Researcher: Which surface of the target, an alpha/beta hydrolase fold-5 domain-containing protein, does this minibinder cover?

Target: MGRTARHHPKEHPVAESSTFEPDGRAVDYVDEGEGPVGLVLIHGIGRTGEALGVIAHYLAEEAGFRVVQIGADAVDDVIAVMDHLGLEDAWIGGHGSGGTLARHVVAEHHERSNGLLLLGVEDEDIALAPALPVLIIQGSDDDVTPPANGDRLQATAPERASVKTLAGADHHFPVTHPIETAYIIEEYLDWD

Starting binder: MRKQLRRLRAILASRSLDGVRNFLAQARRYYGDEGLEEFVREFVASLDPEEQRLFLEYYAILQQ

Computed backbone of the complex, before any changes:
């Protein structure tokens, strides 16, 4: 034990990505953690780890969740990765357009979903699936997915949808406020 | 535990058998078999008689 065995700062903030080819189409994902609560975070194809990597890593390593980042633009690809990984159900979420795909996943595969997580809500006419809890996180200064969108969506299901607005944050809040965002998610998803 | 009781009650109120199934499966993964039994006892105790009747009907179906 002659050397310091402590890890370096930032030594593995984002786990290694993997590729799954269900029908000859490659779908990238990062599967971190082994906890009983699963969370799927959808991002754009080829953008693994960019916006959601720090949040996913914190939730897996510090909060004890199983977190799967999936690079997808189609509902079937998200479901195929969940099947590949043995996730019968999970919280489904994403940032901006990834959140919109999450809304489609939940609407089309309600039985695979434990709840919905939206980081910045796009102005899309997609009804919330019934019964499930919804967490909306948004920036007060977000002019790409304005907080009015999330506020309107929450108003359609006020008893089960929650909005948390980060004062002074813009659309890039998952990158600029990753720990604050992760804490909100942890508290909302935690079974304790 | 209060958060989880409120969430299951909302799912029950929507009359979603699949929602109750998924919730109880997740509760079993988190709490284990004995912990799920304790959770269910607390949940049933928190319900009014009509809610209890509905939940127990669903629970019997899911136990098959």
């Amino acid at each position: 034990m002659g050397r310091t065995a402590r890890h370096h700062p930032k030594e593995h903030p984002v786990a290694e990505s993997s590729t799954f080819e269900p029908d000859g189409r490659a779908v990238d994902y990062v599967d971190e953690g082994e906890g009983p609560v699963g969370l799927v975070l959808i991002h754009g194809i080829g953008r693994t780890g960019e916006a959601l990597g720090v949040i996913a890593h914190y939730l897996a390593e510090e909060a004890g969740f199983r977190v799967v980042q999936i690079g997808a633009d189609a509902v079937d690809d998200v479901i195929a990765v969940m099947d590949h990984l043995g996730l019968e159900d999970a919280w489904i979420g994403g940032h901006g357009s990834g959140g919109t795909l999450a809304r489609h996943v939940v609407a089309e595969h309600h039985e695979r979903s434990n709840g919905l997580l939206l980081l910045g809500v796009e102005d899309e006419d997609i009804a919330l699936a019934p019964a499930l809890p919804v967490l909306i996180i948004q920036g007060s200064d977000d002019d790409v997915t304005p907080p009015a969108n999330g506020d309107r969506l929450q108003a359609t299901a006020p008893e089960r949808a929650s909005v948390k607005t980060l004062a002074g944050a813009d659309h890039h809040f998952p990158v600029t406020h990753p720990i604050e965002t992760a804490y909100i998610i942890e508290e909302y998803l935690d079974w304790d | 535990m209060r958060k989880q009781l409120r969430r299951l009650r909302a799912i029950l109120a929507s009359r979603s058998l699949d929602g109750v199934r998924n919730f109880l499966a997740q509760a079993r993964r988190y709490y284990g078999d004995e912990g799920l039994e304790e959770f269910v006892r607390e949940f049933v105790a928190s319900l009014d008689p009509e809610e209890q009747r509905l939940f127990l009907e669903y629970y019997a179906i899911l136990q098959q």

Modeller: Its first two helices cover the target's C-terminal end and neighbouring loops, a mix of aromatic and acidic side chains. Every structure and binding outcome here is computed, not measured. Each design is compared with the parent sequence, the best so far.

Researcher: Does R7W, S16D and R53E together make a tighter or looser binder?

Modeller: Tighter, by prediction, and the changes carry forward. W7 loses arginine's hydrogen bond to the target's Y188 backbone but still lies against target W91, P133 and Y188, a plausible home for an aromatic ring. In the binder's loop, D16 hydrogen-bonds to target H110, which serine only grazed. E53 makes no lasting contact. No single change can be credited.

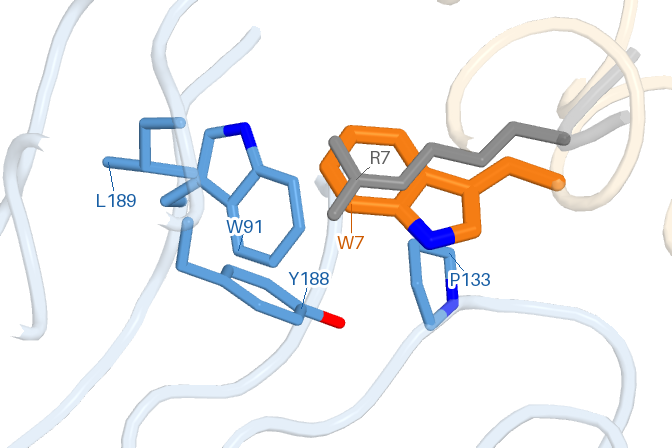
R7W, with the old side chain gray, the new one orange, and target W91, P133, Y188 and L189 blue. Each close-up shows one of several predicted models, with close polar atoms joined by dashes; a bond that most other predictions lack is treated as absent in the text.

Researcher: Is binding lower or higher after A10M, S14A and A25R?

Modeller: Predicted higher, so this becomes the parent sequence. M10 reaches target E159 and R160, while A14 keeps serine's contact with target A131. On helix 2, R25 forms salt bridges to target E88 and D89, which alanine could not. Both longer side chains may contribute.

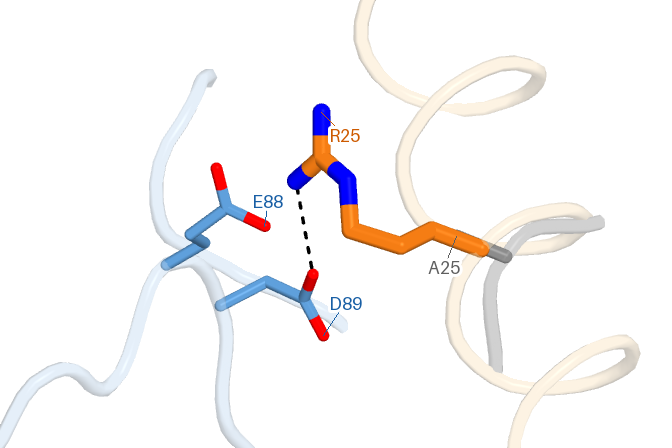
A25R beside target E88 and D89.

Researcher: I'm considering ordering I11M, R25H and A27V. Better or worse?

Modeller: Worse; predicted binding drops. M11 still touches target L132, and V27 target W191, but the shorter, mostly neutral H25 gives up the salt bridges, a likely cause.

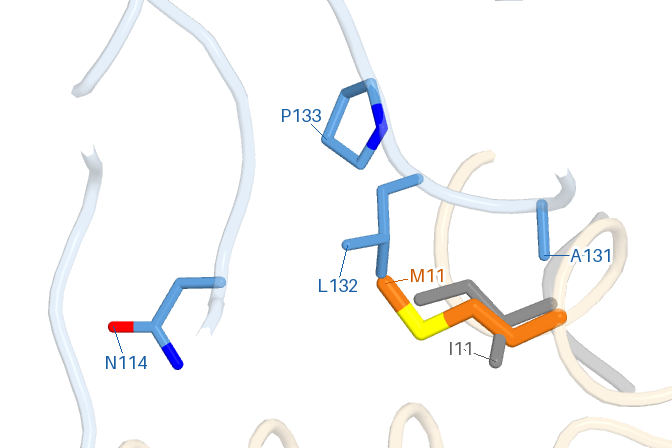
I11M near target N114, A131, L132 and P133.

Researcher: Is binding diminished with R2V, M10K and A27E?

Modeller: Yes, greatly, in the prediction. No reliable bound arrangement emerges, so explanations are guesses. R2 hardly touched the target, but K10 would bring positive charge near target R160, and E27 would press a carboxylate against target W191.

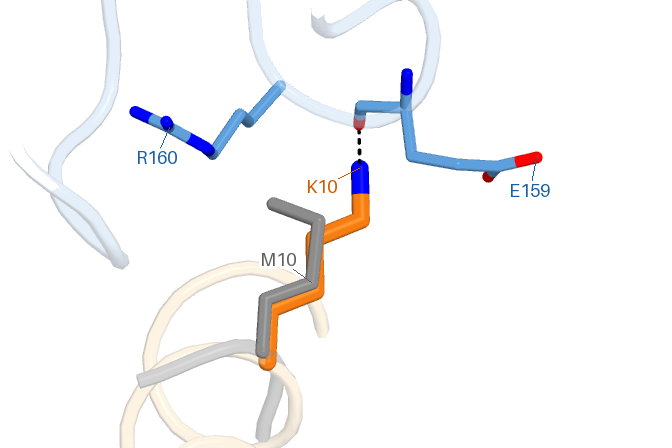
M10K beside target E159 and R160.

Researcher: Tighter or looser with R6A, R9K and S46T?

Modeller: Neither; expected affinity roughly matches the parent sequence, which stays. These positions on helices 1 and 3 have no persistent target contact before or after.

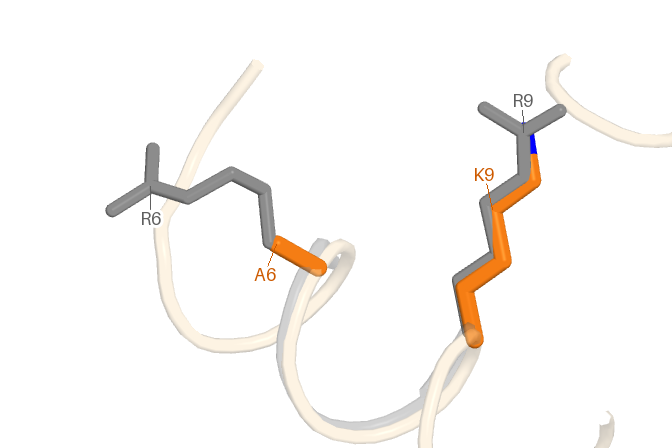
R6A and R9K, with no target residue close enough to draw.

Researcher: Do W7I, D16S and R25A lower or raise binding?

Modeller: They lower predicted binding sharply. I7 keeps target P133 but loses target W91 and Y188, S16 drops the hydrogen bond to target H110, and A25 forfeits the salt bridges. Their shares of the loss cannot be separated.

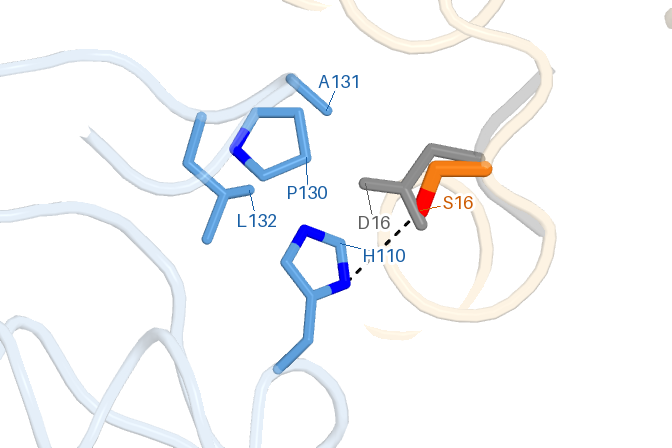
D16S near target H110, A131 and L132.

Researcher: If I order F23K alone, should I expect better or worse binding?

Modeller: Better, as modelled, and K23 joins the parent sequence. Lysine rests against target W191 as phenylalanine did, presumably through its hydrocarbon stem. Binder F39 now touches that tryptophan too, and binder M1 makes a backbone hydrogen bond with it, although binder N22 and Q26 lose contacts elsewhere. The binder may be settling differently around the ring.

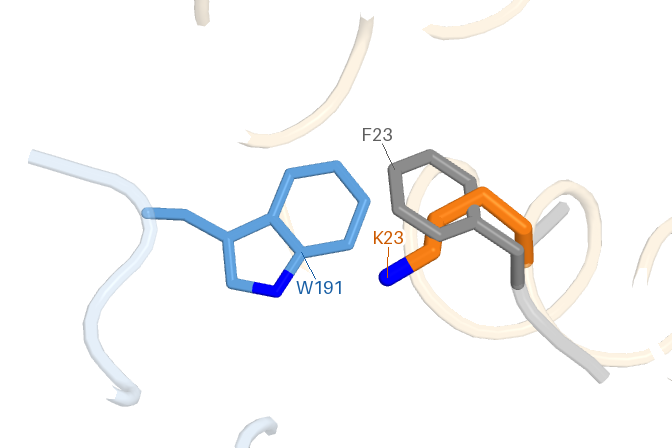
F23K beside target W191.

Researcher: Do K3R, D18E and N22S diminish binding?

Modeller: Yes, computed binding falls. K3 hydrogen-bonded to the backbone of target E187, Y188 and D190; R3 keeps only the E187 bond, though it adds a salt bridge there. E18 and S22 largely lose touch with target E111, and S22 with target D89. Preserving charge apparently does not preserve fit.

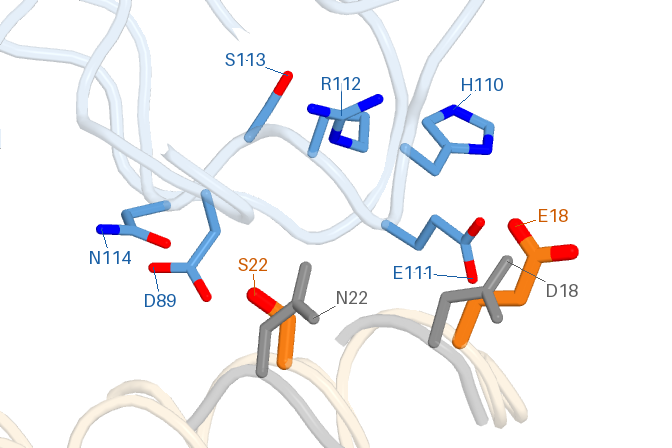
N22S and D18E near target D89, H110, E111 and N114.

Researcher: Is W7L alone tighter or looser than the parent sequence?

Modeller: Far looser, by prediction. Like isoleucine earlier, leucine retains target P133 but loses target W91 and Y188. Binder K3, M10 and I11 also shed contacts. This isolated change suggests the site needs a broad ring, beyond mere hydrophobicity.

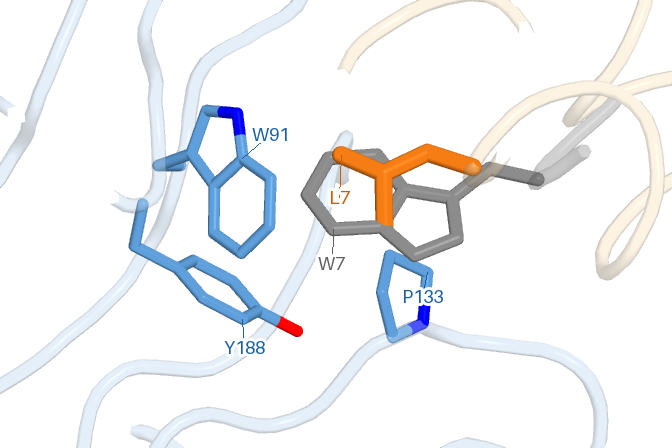
W7L beside target W91, P133 and Y188.

Researcher: Is binding lower or higher after D16N, R21K and A27I?

Modeller: Much lower, as computed. N16 loses the hydrogen bond to target H110 despite its similar size, hinting that aspartate's charge matters. K21 loses a marginal contact with target E111. I27 still meets target W191, but binder K23 no longer does, perhaps through crowding.

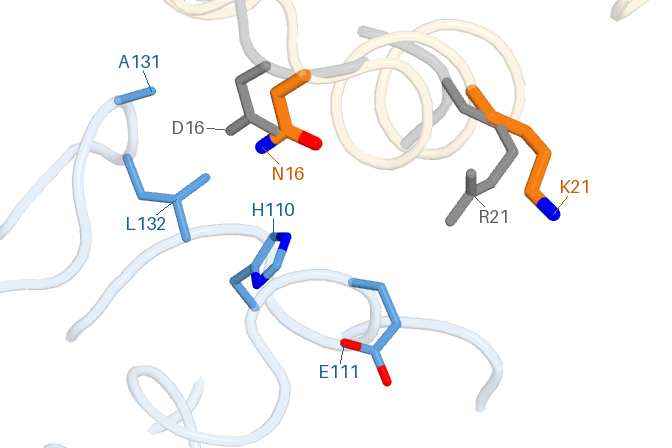
D16N and R21K near target H110, E111, A131 and L132.

Researcher: Would Q4F, M10T and N22D be a better or worse order?

Modeller: Much worse for predicted binding, with no dependable placement to explain why. In the parent sequence, Q4 touches target W191, M10 reaches target E159 and R160, and N22 sits by target D89 and E111. Those last acids might repel D22.

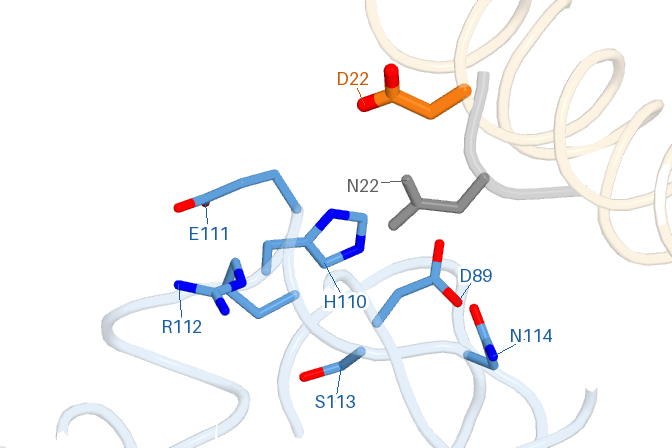
N22D near target D89, H110, E111 and N114.

Researcher: Is binding diminished with I11V, D16A and F39V?

Modeller: Yes, modelled binding weakens. Each side chain shrinks and loses a target partner: L132 for V11, H110 for A16, and W191 for V39. New hydrogen bonds from binder Q4 to the target backbone apparently do not compensate.

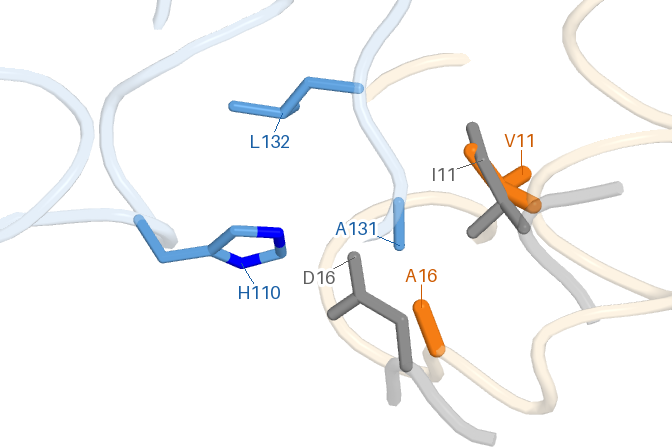
D16A and I11V near target H110, A131 and L132.

Researcher: Tighter or looser with R21A, R25E and R29Y?

Modeller: Predicted far looser, and the complex is uncertain. R21 was peripheral, but R25 and R29 both formed salt bridges with target D89. Removing them and placing glutamate by target E88 and D89 probably turns attraction into repulsion.

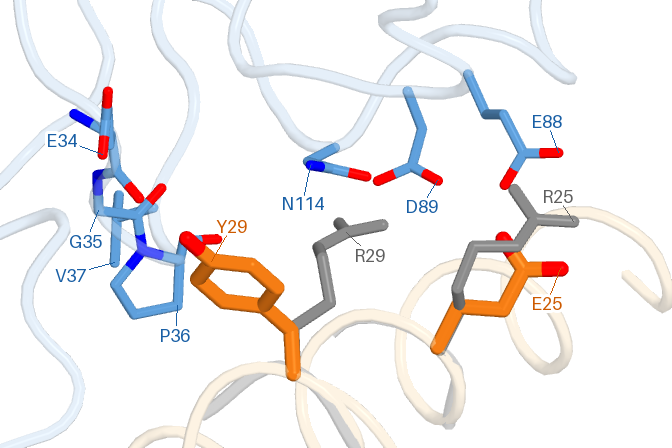
R29Y and R25E laid onto the earlier design's pose, near target P36, E88 and D89.

Researcher: Does binding go down or up with I11Y, Q26A and R29S?

Modeller: Far down, in the prediction, without a trustworthy structure. Tyrosine may be too bulky beside target L132. A26 cannot make glutamine's hydrogen bond to target N114, nor S29 arginine's salt bridge to target D89.

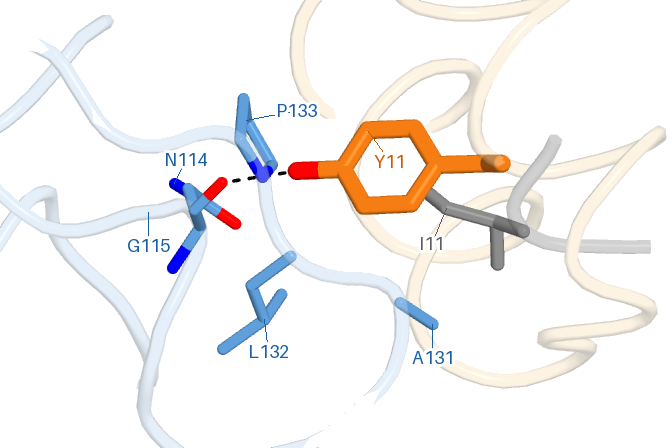
I11Y near target N114, A131, L132 and P133.

Researcher: Suppose I order Q26E alone. Better or worse?

Modeller: Neither; predicted binding is about the same, so Q26 stays. Glutamate trades the hydrogen bond to target N114 for bonds to target W91 and W191, seemingly an even exchange.

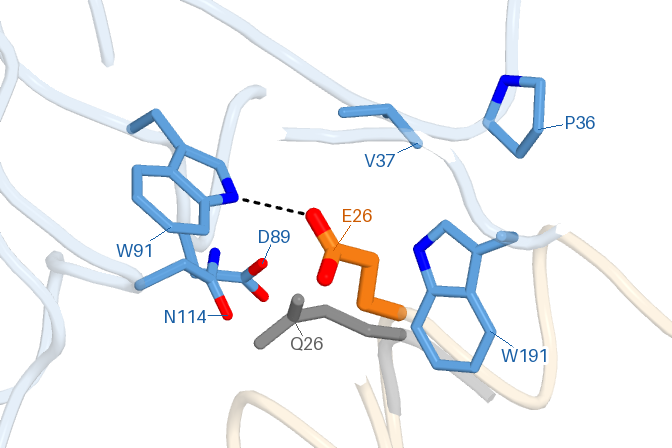
Q26E among target V37, W91, N114 and W191.

Researcher: Do A27Y, R29N and Y31K diminish binding?

Modeller: Yes, severely, as modelled. Y27 maintains contact with target W191, but K31 and binder F39 come away from it. N29 loses the salt bridge to target D89 and only brushes target P36. Both packing and charge pairing seem to suffer.

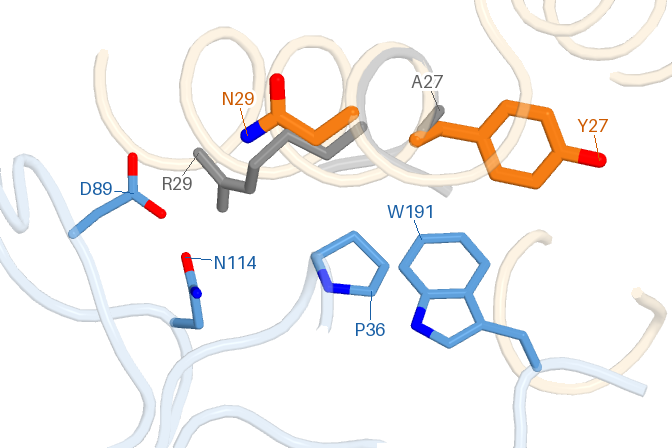
R29N and A27Y near target P36, D89, N114 and W191.

Researcher: Is the design with A14I, D16M and R25E tighter or looser?

Modeller: Expected to be far looser, with no convincing bound position. Judging from the parent sequence, I14 could crowd target A131, M16 would forgo the hydrogen bond to target H110, and E25 would face the target's acids.

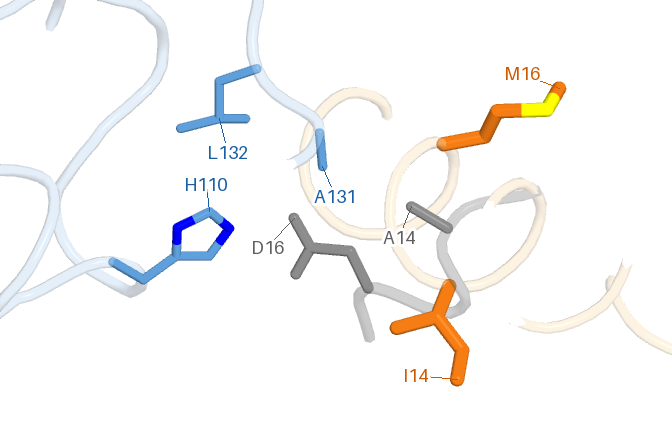
A14I and D16M laid onto the earlier design's pose, near target H110, A131 and L132.

Researcher: Lower or higher after Q26K, A27V and Y30N?

Modeller: Predicted binding is much lower, and the geometry unresolved. All these positions touch target W191 in the parent sequence, and Y30 also covers target P36. Losing that ring while altering its neighbours may disrupt the fit.

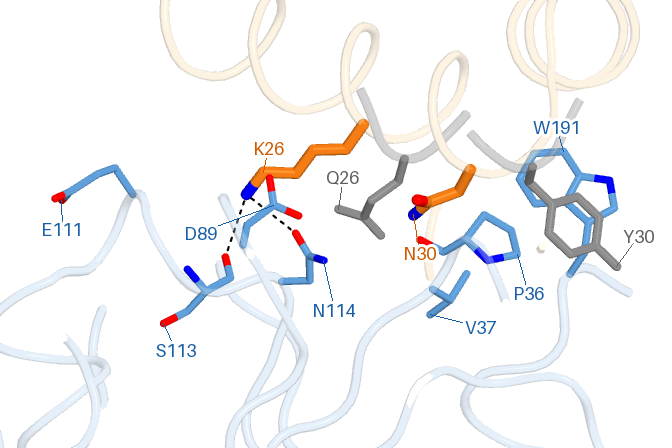
Q26K and Y30N near target P36, N114 and W191.

Researcher: Which design is best overall?

Modeller: The one carrying R7W, A10M, S14A, S16D, F23K, A25R and R53E. It is predicted to bind far better than the start, with a confidently modelled interface.

Final binder: MRKQLRWLRMILAARDLDGVRNKLRQARRYYGDEGLEEFVREFVASLDPEEQELFLEYYAILQQ

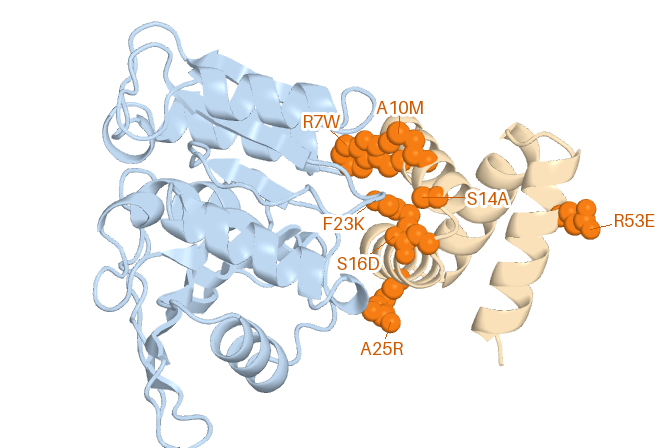
The final complex, target pale blue and binder pale orange, with side chains that differ from the start as orange spheres.

Researcher: What does this target want from a binder?

Modeller: On helix 1, the predictions favor tryptophan at 7 against target W91, P133 and Y188, lysine at 3 for the target backbone, and hydrophobic M10 and I11. In the loop, they favor aspartate at 16 facing target H110. On helix 2, they favor arginines at 25 and 29 for the target's E88 and D89 patch. Target W191 is enclosed by binder K23, Q26, a small A27, and aromatic Y30, Y31 and F39.

Single changes support W7 and K23 and show that 26 tolerates glutamate; the rest is inferred from grouped changes and contacts. The predictions argue against leucine or isoleucine at 7, neutral residues at 16, replacing either arginine, especially with an acid at 25, and enlarging 27.